Antibody recognition of a Chloroflexota glutaredoxin

The surface covered by this antibody Fv lies mostly toward the C-terminus of a glutaredoxin from Chloroflexota, where a strand leads through a loop into a helix bearing both basic and acidic side chains. Structures and binding effects alike are computed here, and none has been measured.

The target sequence is MPAVSTPLPELILYARPGCHLCDEARGAIELVLADRRRRGLSVPTVVERDIEADPELHRRFLERIPVVELGTARLELATSVARLRRLLADVLDDVDAPAPV

The starting design is VH: DVQLQESGPSLVKPSQTLSLTCSVTGDSILVYSWSWIRKFPGNRLEYMGYVGPRGRTHYNPSLKSRISITRDTSKNQYYLDLNSVTTEDTATYYCANVDMEYWGQGTLVTVSA VL: DIVLTQSPATLSVTPGNSVSLSCRASQSVYNDLHWYQQKSHESPRLLIKYSFFSASGIPSRFRGRGRGTRFRLSINSVETEDFGMYFCQQDDPDNFTFGGGTKLEIK

Predicted complex (target, then binder):
Amino acid sequence: MPAVSTPLPELILYARPGCHLCDEARGAIELVLADRRRRGLSVPTVVERDIEADPELHRRFLERIPVVELGTARLELATSVARLRRLLADVLDDVDAPAPV
Amino acid sequence: DVQLQESGPSLVKPSQTLSLTCSVTGDSILVYSWSWIRKFPGNRLEYMGYVGPRGRTHYNPSLKSRISITRDTSKNQYYLDLNSVTTEDTATYYCANVDMEYWGQGTLVTVSA
Amino acid sequence: DIVLTQSPATLSVTPGNSVSLSCRASQSVYNDLHWYQQKSHESPRLLIKYSFFSASGIPSRFRGRGRGTRFRLSINSVETEDFGMYFCQQDDPDNFTFGGGTKLEIK
């Protein structure tokens, strides 16, 4: 196994209370993470940020939530299992690893 | 606001390599994965491939033997190389982020002897 | 590859009337189906993402619906600026594909 010299970035979900699309994003994230656990791939910690708690986040993301950030990468309206799976693979998996199944 | 601009030659001879640059402004190229799309005469669009924030690539299987997408994060640019072109590669080439929310203006490349 | 079949190939409409464009996928794409407009001499513009959601700045007369294999784009009260090509696109991880397009032209 490669040495752990670079910590796994957190998966940050930007959301707000009462957001139905954010519930869809939570479900999609959980499906993707469960699949990665089953396949023995790296699984980031999920951290949720409430955009209502920070005026800068509110201004930046109000029209875009749910937003997922992972390292420097960002996915807006992050309700697609397919796009979330791609995001995690592109950020977390080895450059020469086979395409995800 | 993200802006993309294609640049490169407008005429390439058959059997040569088509090389294009996409310059990205308004955000770091590390925020998205970045793709190339082309539009043939007759209005057919073809997705060519993308490069991710760590340099991971995914290519259209029909182009896999001929295509390379690379990037230079210090210049905020990414690149298309398409080897061994034929007249069938004549198209307008677009750069875009992988989710195709932001598009360049497009550049017509003609492959002709 | 997932094939997207758009119909009709050409749709002629008088401004002010409403139209509906069809996109059919050869297998389920869930709601991962997106719509683009391309006017002459312009780049494609994202209209609708995930079958239903308007992209930023898109007029409300554009509306998407559908899930699975059958999708529609509606344009209520077509304006002269709406003429051009319309494409659907899907996000299959093996290969992203576009439909063949529908040309919307003045009647």

Numbering is sequential along each chain. Initially, VH covers target Arg74 and Asp90, VL covers Leu77 and Ser80, and both meet Arg83 and Arg86. Each mutant is built on and compared with the baseline, the best design so far.

The first mutant combines VH R54I with VL F96W. VH Arg54 hydrogen-bonds to the backbone of target Val91 and Leu92, while VL Phe96 rests against target Arg86. Predicted affinity is lower. No reliable pose emerges, so the new contacts are unknown. Isoleucine cannot make arginine's side-chain hydrogen bonds and tryptophan needs more room than phenylalanine, but either explanation is conjecture.

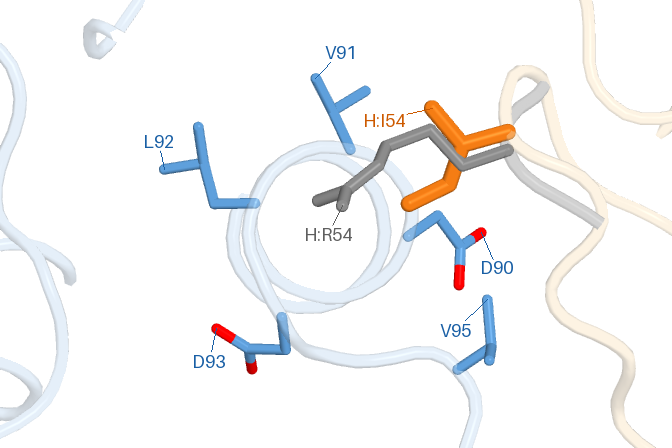
VH R54I beside target Asp90 to Asp93 and Val95, with the old side chain gray, the new one orange and target residues blue. Throughout, dashed lines are the polar contacts of just the one model drawn; the description keeps to bonds found in a majority of the models.

VL F52R/F53L alters CDR-L2, where Phe52 has no stable contact and Phe53 lies against target Leu21 and Leu77. Computed binding goes up sharply, and this mutant becomes the baseline. Leu53 retains only the Leu21 contact, Arg52 finds no steady partner, and VL Lys49 now sits near the like-charged target Arg83. These contacts do not explain the gain.

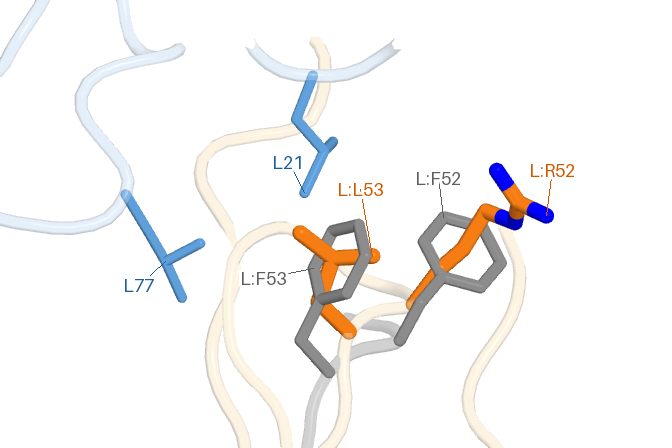
VL F52R/F53L with target Leu21 and Leu77.

In VH Y32H with VL D94E, the tyrosine being replaced packs against and hydrogen-bonds to target Glu76, whereas the aspartate has no regular partner. The pair is predicted to be harmful. His32 merely grazes target Arg74, Glu94 remains unengaged, and VH Leu30 loses its packing on target Thr72. The shorter histidine probably cannot replace tyrosine's reach to the strand.

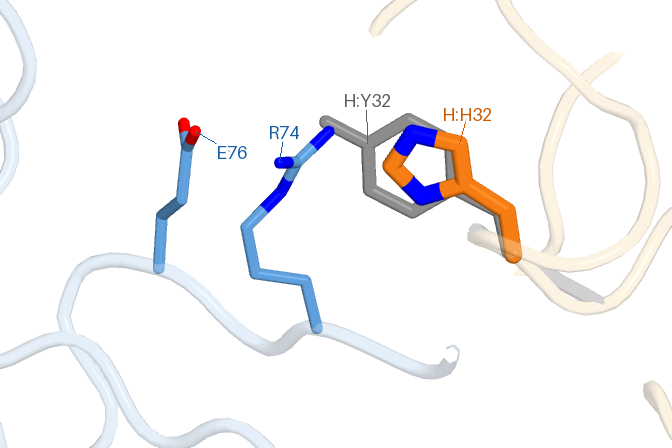
VH Y32H with target Arg74 and Glu76.

VH S33R/P53A replaces two residues in light contact, Ser33 with target Asp90 and Pro53 with Thr72, Ala73, Asp90 and Val91. Predicted affinity is much lower. Arg33 forms a salt bridge with target Asp90 and packs on Leu87, and Ala53 packs on Asp90 and Val91. However, Arg33 also approaches target Arg86, which loses its salt bridge to VH Asp99. Crowding and repulsion may outweigh the new ion pair, although the loss of proline's rigidity could also contribute.

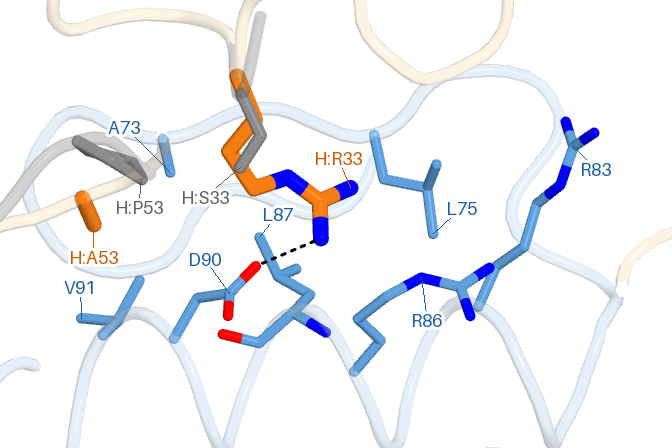
VH S33R/P53A near target residues including Arg86, Leu87, Asp90 and Val91.

VL N31F/P93S changes positions in CDR-L1 and CDR-L3 that have no consistent contact with the target. Computed binding goes up, and both edits enter the baseline. Phe31 is still without a partner, and Ser93 only brushes target Arg86. Elsewhere, VL Tyr50 gains a hydrogen bond to target Arg83, the backbone of VL Asp91 gains one to Arg86, and VL Lys49 is no longer near Arg83, though the VH Asp99 bridge to Arg86 is lost. The benefit seems indirect, perhaps because removing proline lets CDR-L3 settle differently.

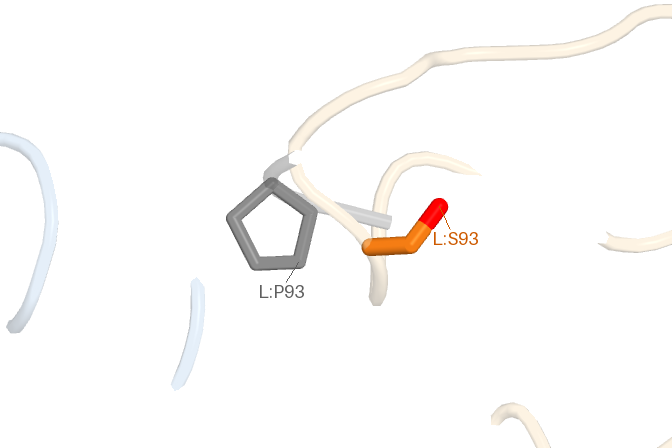
VL P93S, with the old binder laid onto the new pose and no target residue close enough to be drawn.

Neither residue replaced by VH V98K and VL Y30N steadily touches the target. Predicted affinity is higher, so the pair is carried forward. VH Lys98 forms a salt bridge with target Asp90, despite lying near Arg83 and Arg86. VL Asn30 hydrogen-bonds to the side chain and backbone of target Thr79 and packs against Thr79 and Ser80. The pose shifts: VH gives up its bonds to target Arg74, and VH Arg54 now packs on Leu92 and Asp93. Either new polar anchor could account for the gain, as could the repositioning.

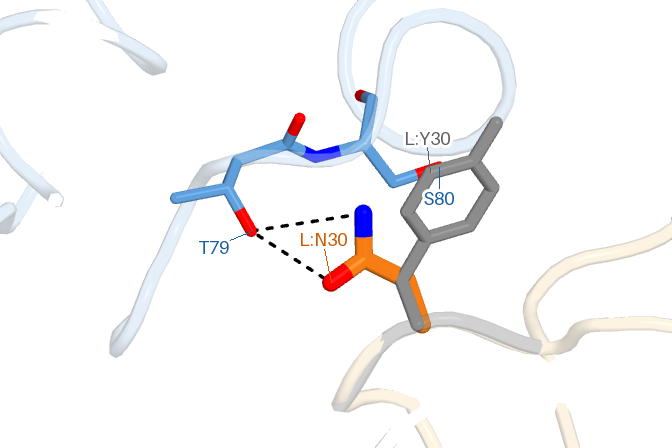
VL Y30N at target Thr79 and Ser80, with the old binder laid onto the new pose.

The next mutant pairs VH R54S with VL L53V. In the baseline, Arg54 lies along target Val91 to Asp93, bonds to the backbone there and forms a salt bridge with Asp94, while Leu53 packs on target Arg64, Glu76 and Leu77. Computed binding is essentially unchanged, and the baseline stays. Ser54 barely reaches the target, Val53 keeps only Arg64, and VH Arg56 loses its packing on target Asp93 to Val95. These contacts may be worth less than they appear, possibly because the target's tail is exposed and mobile.

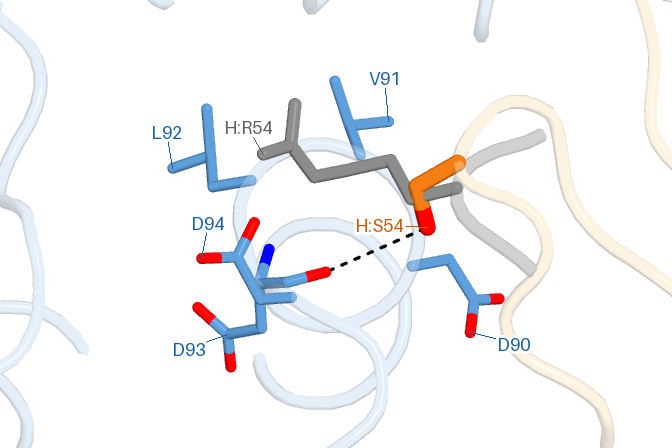
VH R54S beside target Asp90 to Asp94.

VH R54P with VL D91Q removes the same arginine together with the aspartate that forms a salt bridge to target Arg83. Computed binding goes down. Pro54 makes no lasting contact, and VH His58 loses its hydrogen bond to target Asp90. Gln91 keeps the backbone bond to Arg86 but not the salt bridge, which VL Asp32 takes over. Since serine was tolerated at VH 54, strain from proline or the missing charge at VL 91 is a likelier cause than losing arginine alone.

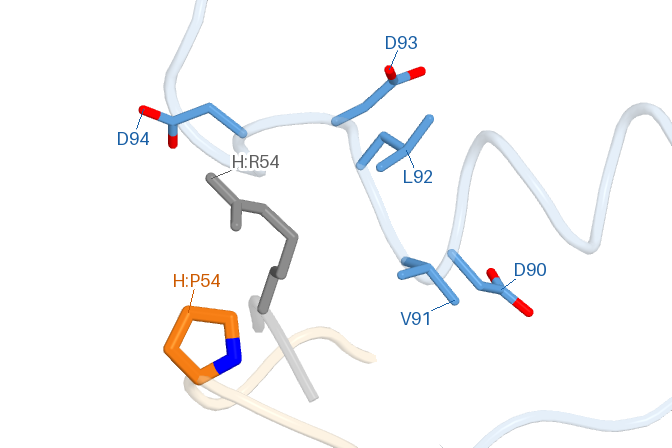
VH R54P beside target Asp90 to Asp94.

VH T57I accompanies VL D92E. Thr57 has no steady contact, whereas Asp92 hydrogen-bonds to target Ser80 and, through its backbone, to Arg86. The edits are predicted to be harmless, with no gain to carry forward. Ile57 stays unengaged and Glu92 preserves both bonds, suggesting room for a longer acid. VH Arg56 trades contact with target Asp94 for a salt bridge to Asp90.

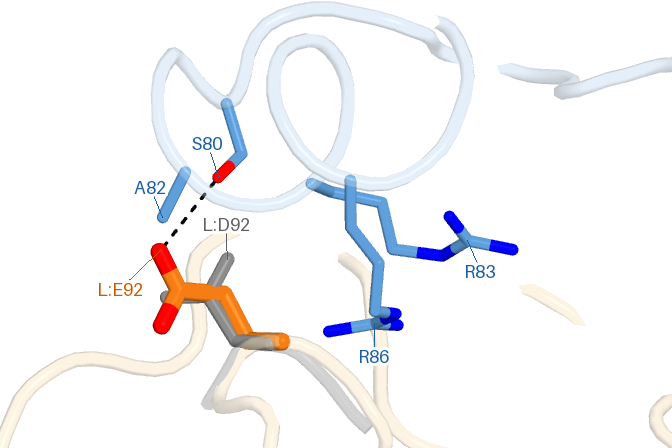
VL D92E with target Ser80, Ala82, Arg83 and Arg86.

VL D92E recurs with VH H58S, which replaces a histidine hydrogen-bonded to target Asp90. Predicted affinity stays about level, and the baseline is retained. Glu92 behaves as before, and Ser58 does not reach the target. The histidine's bond may be dispensable because VH Tyr50 and Lys98 also engage Asp90.

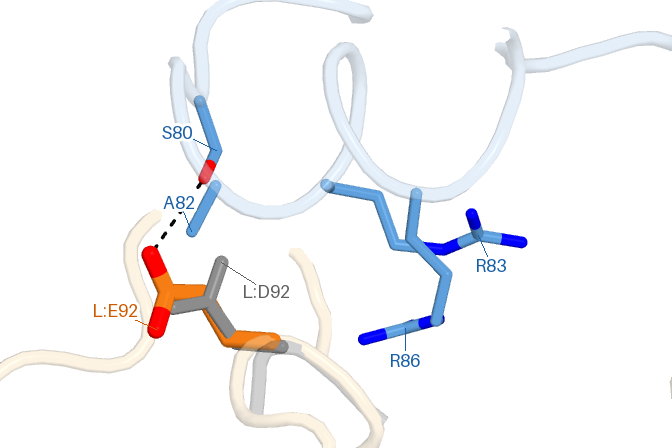
VL D92E near target Ser80 and Arg86 in the mutant carrying VH H58S.

VH V31A and VL N30S shorten the valine packed against target Thr72 and the asparagine bonded to Thr79. The combination is predicted to be harmful. Ala31 keeps its backbone bond to Thr72 but loses the packing. Ser30 still bonds to the Thr79 side chain, but the bond to that residue's backbone disappears, as do the packing on this loop and a hydrogen bond from VL Arg67 to Thr79. Both smaller residues probably leave a looser fit.

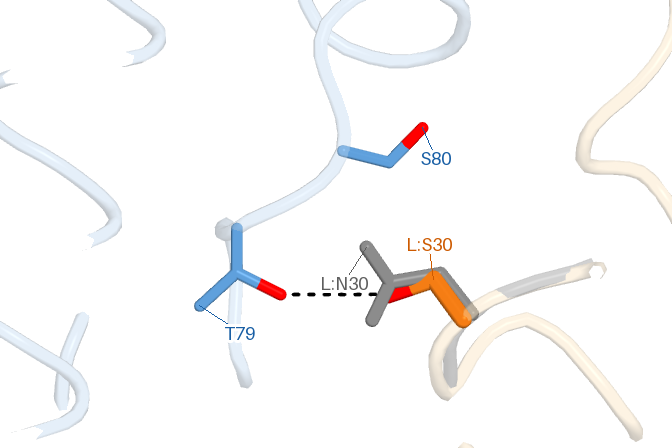
VL N30S with target Thr79 and Ser80.

VH R54Q with VL F31I changes the arginine on the target's tail and a phenylalanine that, in the current pose, packs on target Leu21 and Leu77. Computed binding goes down steeply. Gln54 bonds only to the Val91 backbone, Ile31 touches only Leu77, and VL Asn30 loses its hydrogen bonds to Thr79. Given the tolerance of serine at VH 54, the aromatic ring may be the greater loss, both covering the leucines and positioning its neighbor, but the edits are not tested separately.

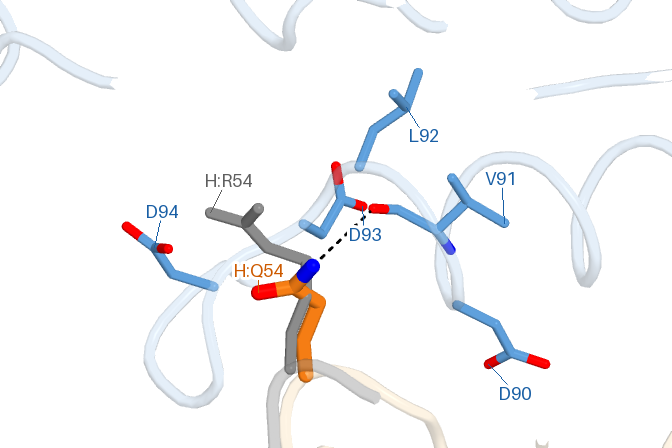
VH R54Q beside target Asp90 to Asp94.

VL N30L/D92E alters the asparagine at target Thr79 and the aspartate at Ser80 and Arg86. Predicted affinity is lower. Glu92 again keeps its bonds, but Leu30 only packs on Ser80, and VL Arg67 also releases Thr79. Because D92E appears in mutants with unchanged computed binding, leucine is the likelier cause: it resembles asparagine in size but cannot hydrogen-bond through its side chain.

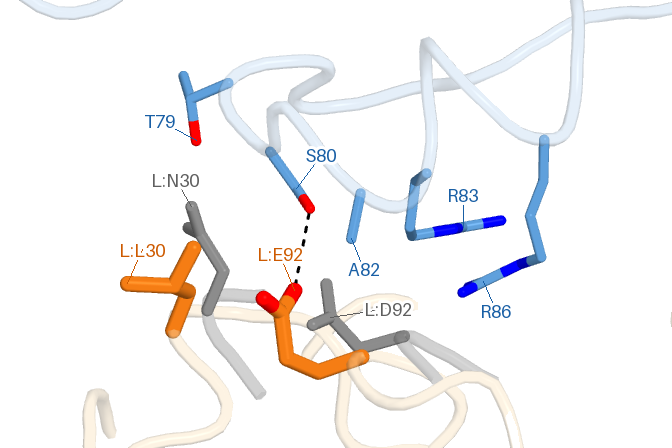
VL N30L/D92E with target Thr79, Ser80, Ala82, Arg83 and Arg86.

VL D92E/S93K joins the same acid substitution to replacement of a serine whose backbone bonds to target Arg86. Computed binding hardly moves, leaving the baseline in place. Glu92 keeps its bonds and adds packing on Ser80, while Lys93 only skims Arg86 and VL Asn30 loses part of its hold on Thr79. Small gains and losses may cancel.

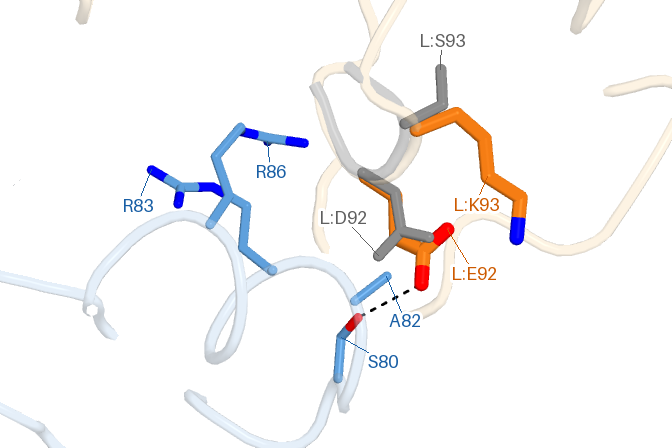
VL D92E near target Ser80 and Arg86 in the mutant carrying VL S93K.

VL F31K/Y50E puts charges in place of two aromatic residues, Phe31 on target Leu21 and Leu77 and Tyr50 along Leu75 to Leu77. Computed binding goes down. The pose shifts, with Lys31 forming a salt bridge to target Glu24, both new residues hydrogen-bonding to Thr79, and Glu50 packing on Ser80. Neither covers the leucines, and the new polar contacts apparently fail to repay that loss of hydrophobic burial.

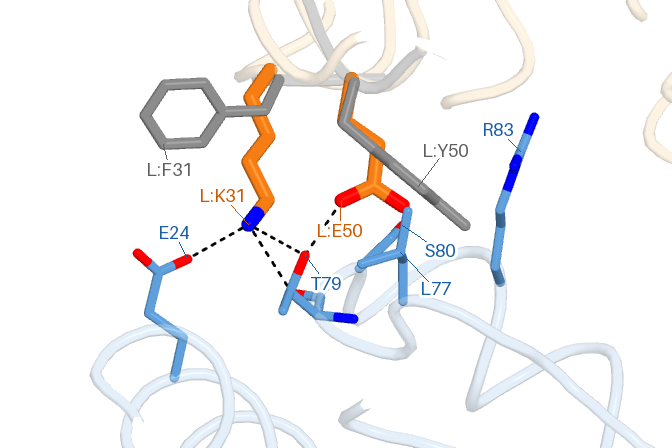
VL F31K/Y50E near target Glu24, Leu77, Thr79, Ser80 and Arg83, with the old binder laid onto the new pose.

The best design overall carries VH V98K and VL Y30N/N31F/F52R/F53L/P93S. Its interface is confidently modelled, and its predicted affinity is much higher than that of the starting design.

Its sequence is VH: DVQLQESGPSLVKPSQTLSLTCSVTGDSILVYSWSWIRKFPGNRLEYMGYVGPRGRTHYNPSLKSRISITRDTSKNQYYLDLNSVTTEDTATYYCANKDMEYWGQGTLVTVSA VL: DIVLTQSPATLSVTPGNSVSLSCRASQSVNFDLHWYQQKSHESPRLLIKYSRLSASGIPSRFRGRGRGTRFRLSINSVETEDFGMYFCQQDDSDNFTFGGGTKLEIK

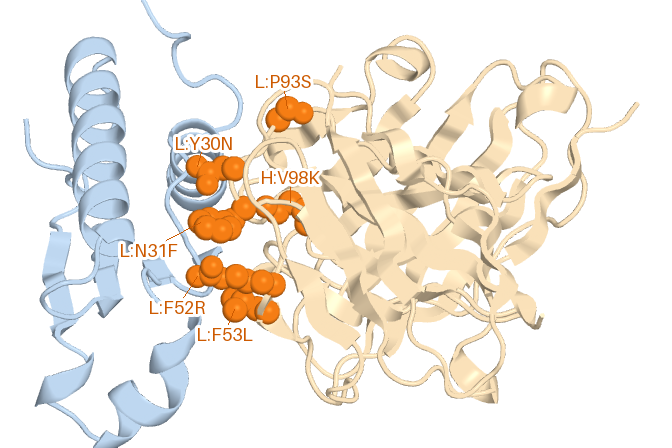
The final complex, with the target pale blue, the binder pale orange and side chains that differ from the start as orange spheres.

With the caution that every edit was made in a pair, the predictions favor hydrophobic cover over target Leu21 and Leu75 to Leu77, supplied by aromatic rings at VL 31 and 50, beside a compact hydrogen-bonding residue for Thr79, best asparagine at VL 30. On the helix, they favor acids at VL 91 and 94 facing Arg83 and Arg86, either acid at VL 92 for Ser80, and VH Tyr50 and Lys98 against Asp90. VH Val31 adds packing at Thr72, while contacts from VH 54 and 58 appear more negotiable. The predictions argue against charges replacing the aromatic cover, a nonpolar residue at Thr79, and a bulky cation at VH 33 beside target Arg86, even when such an edit creates a new contact.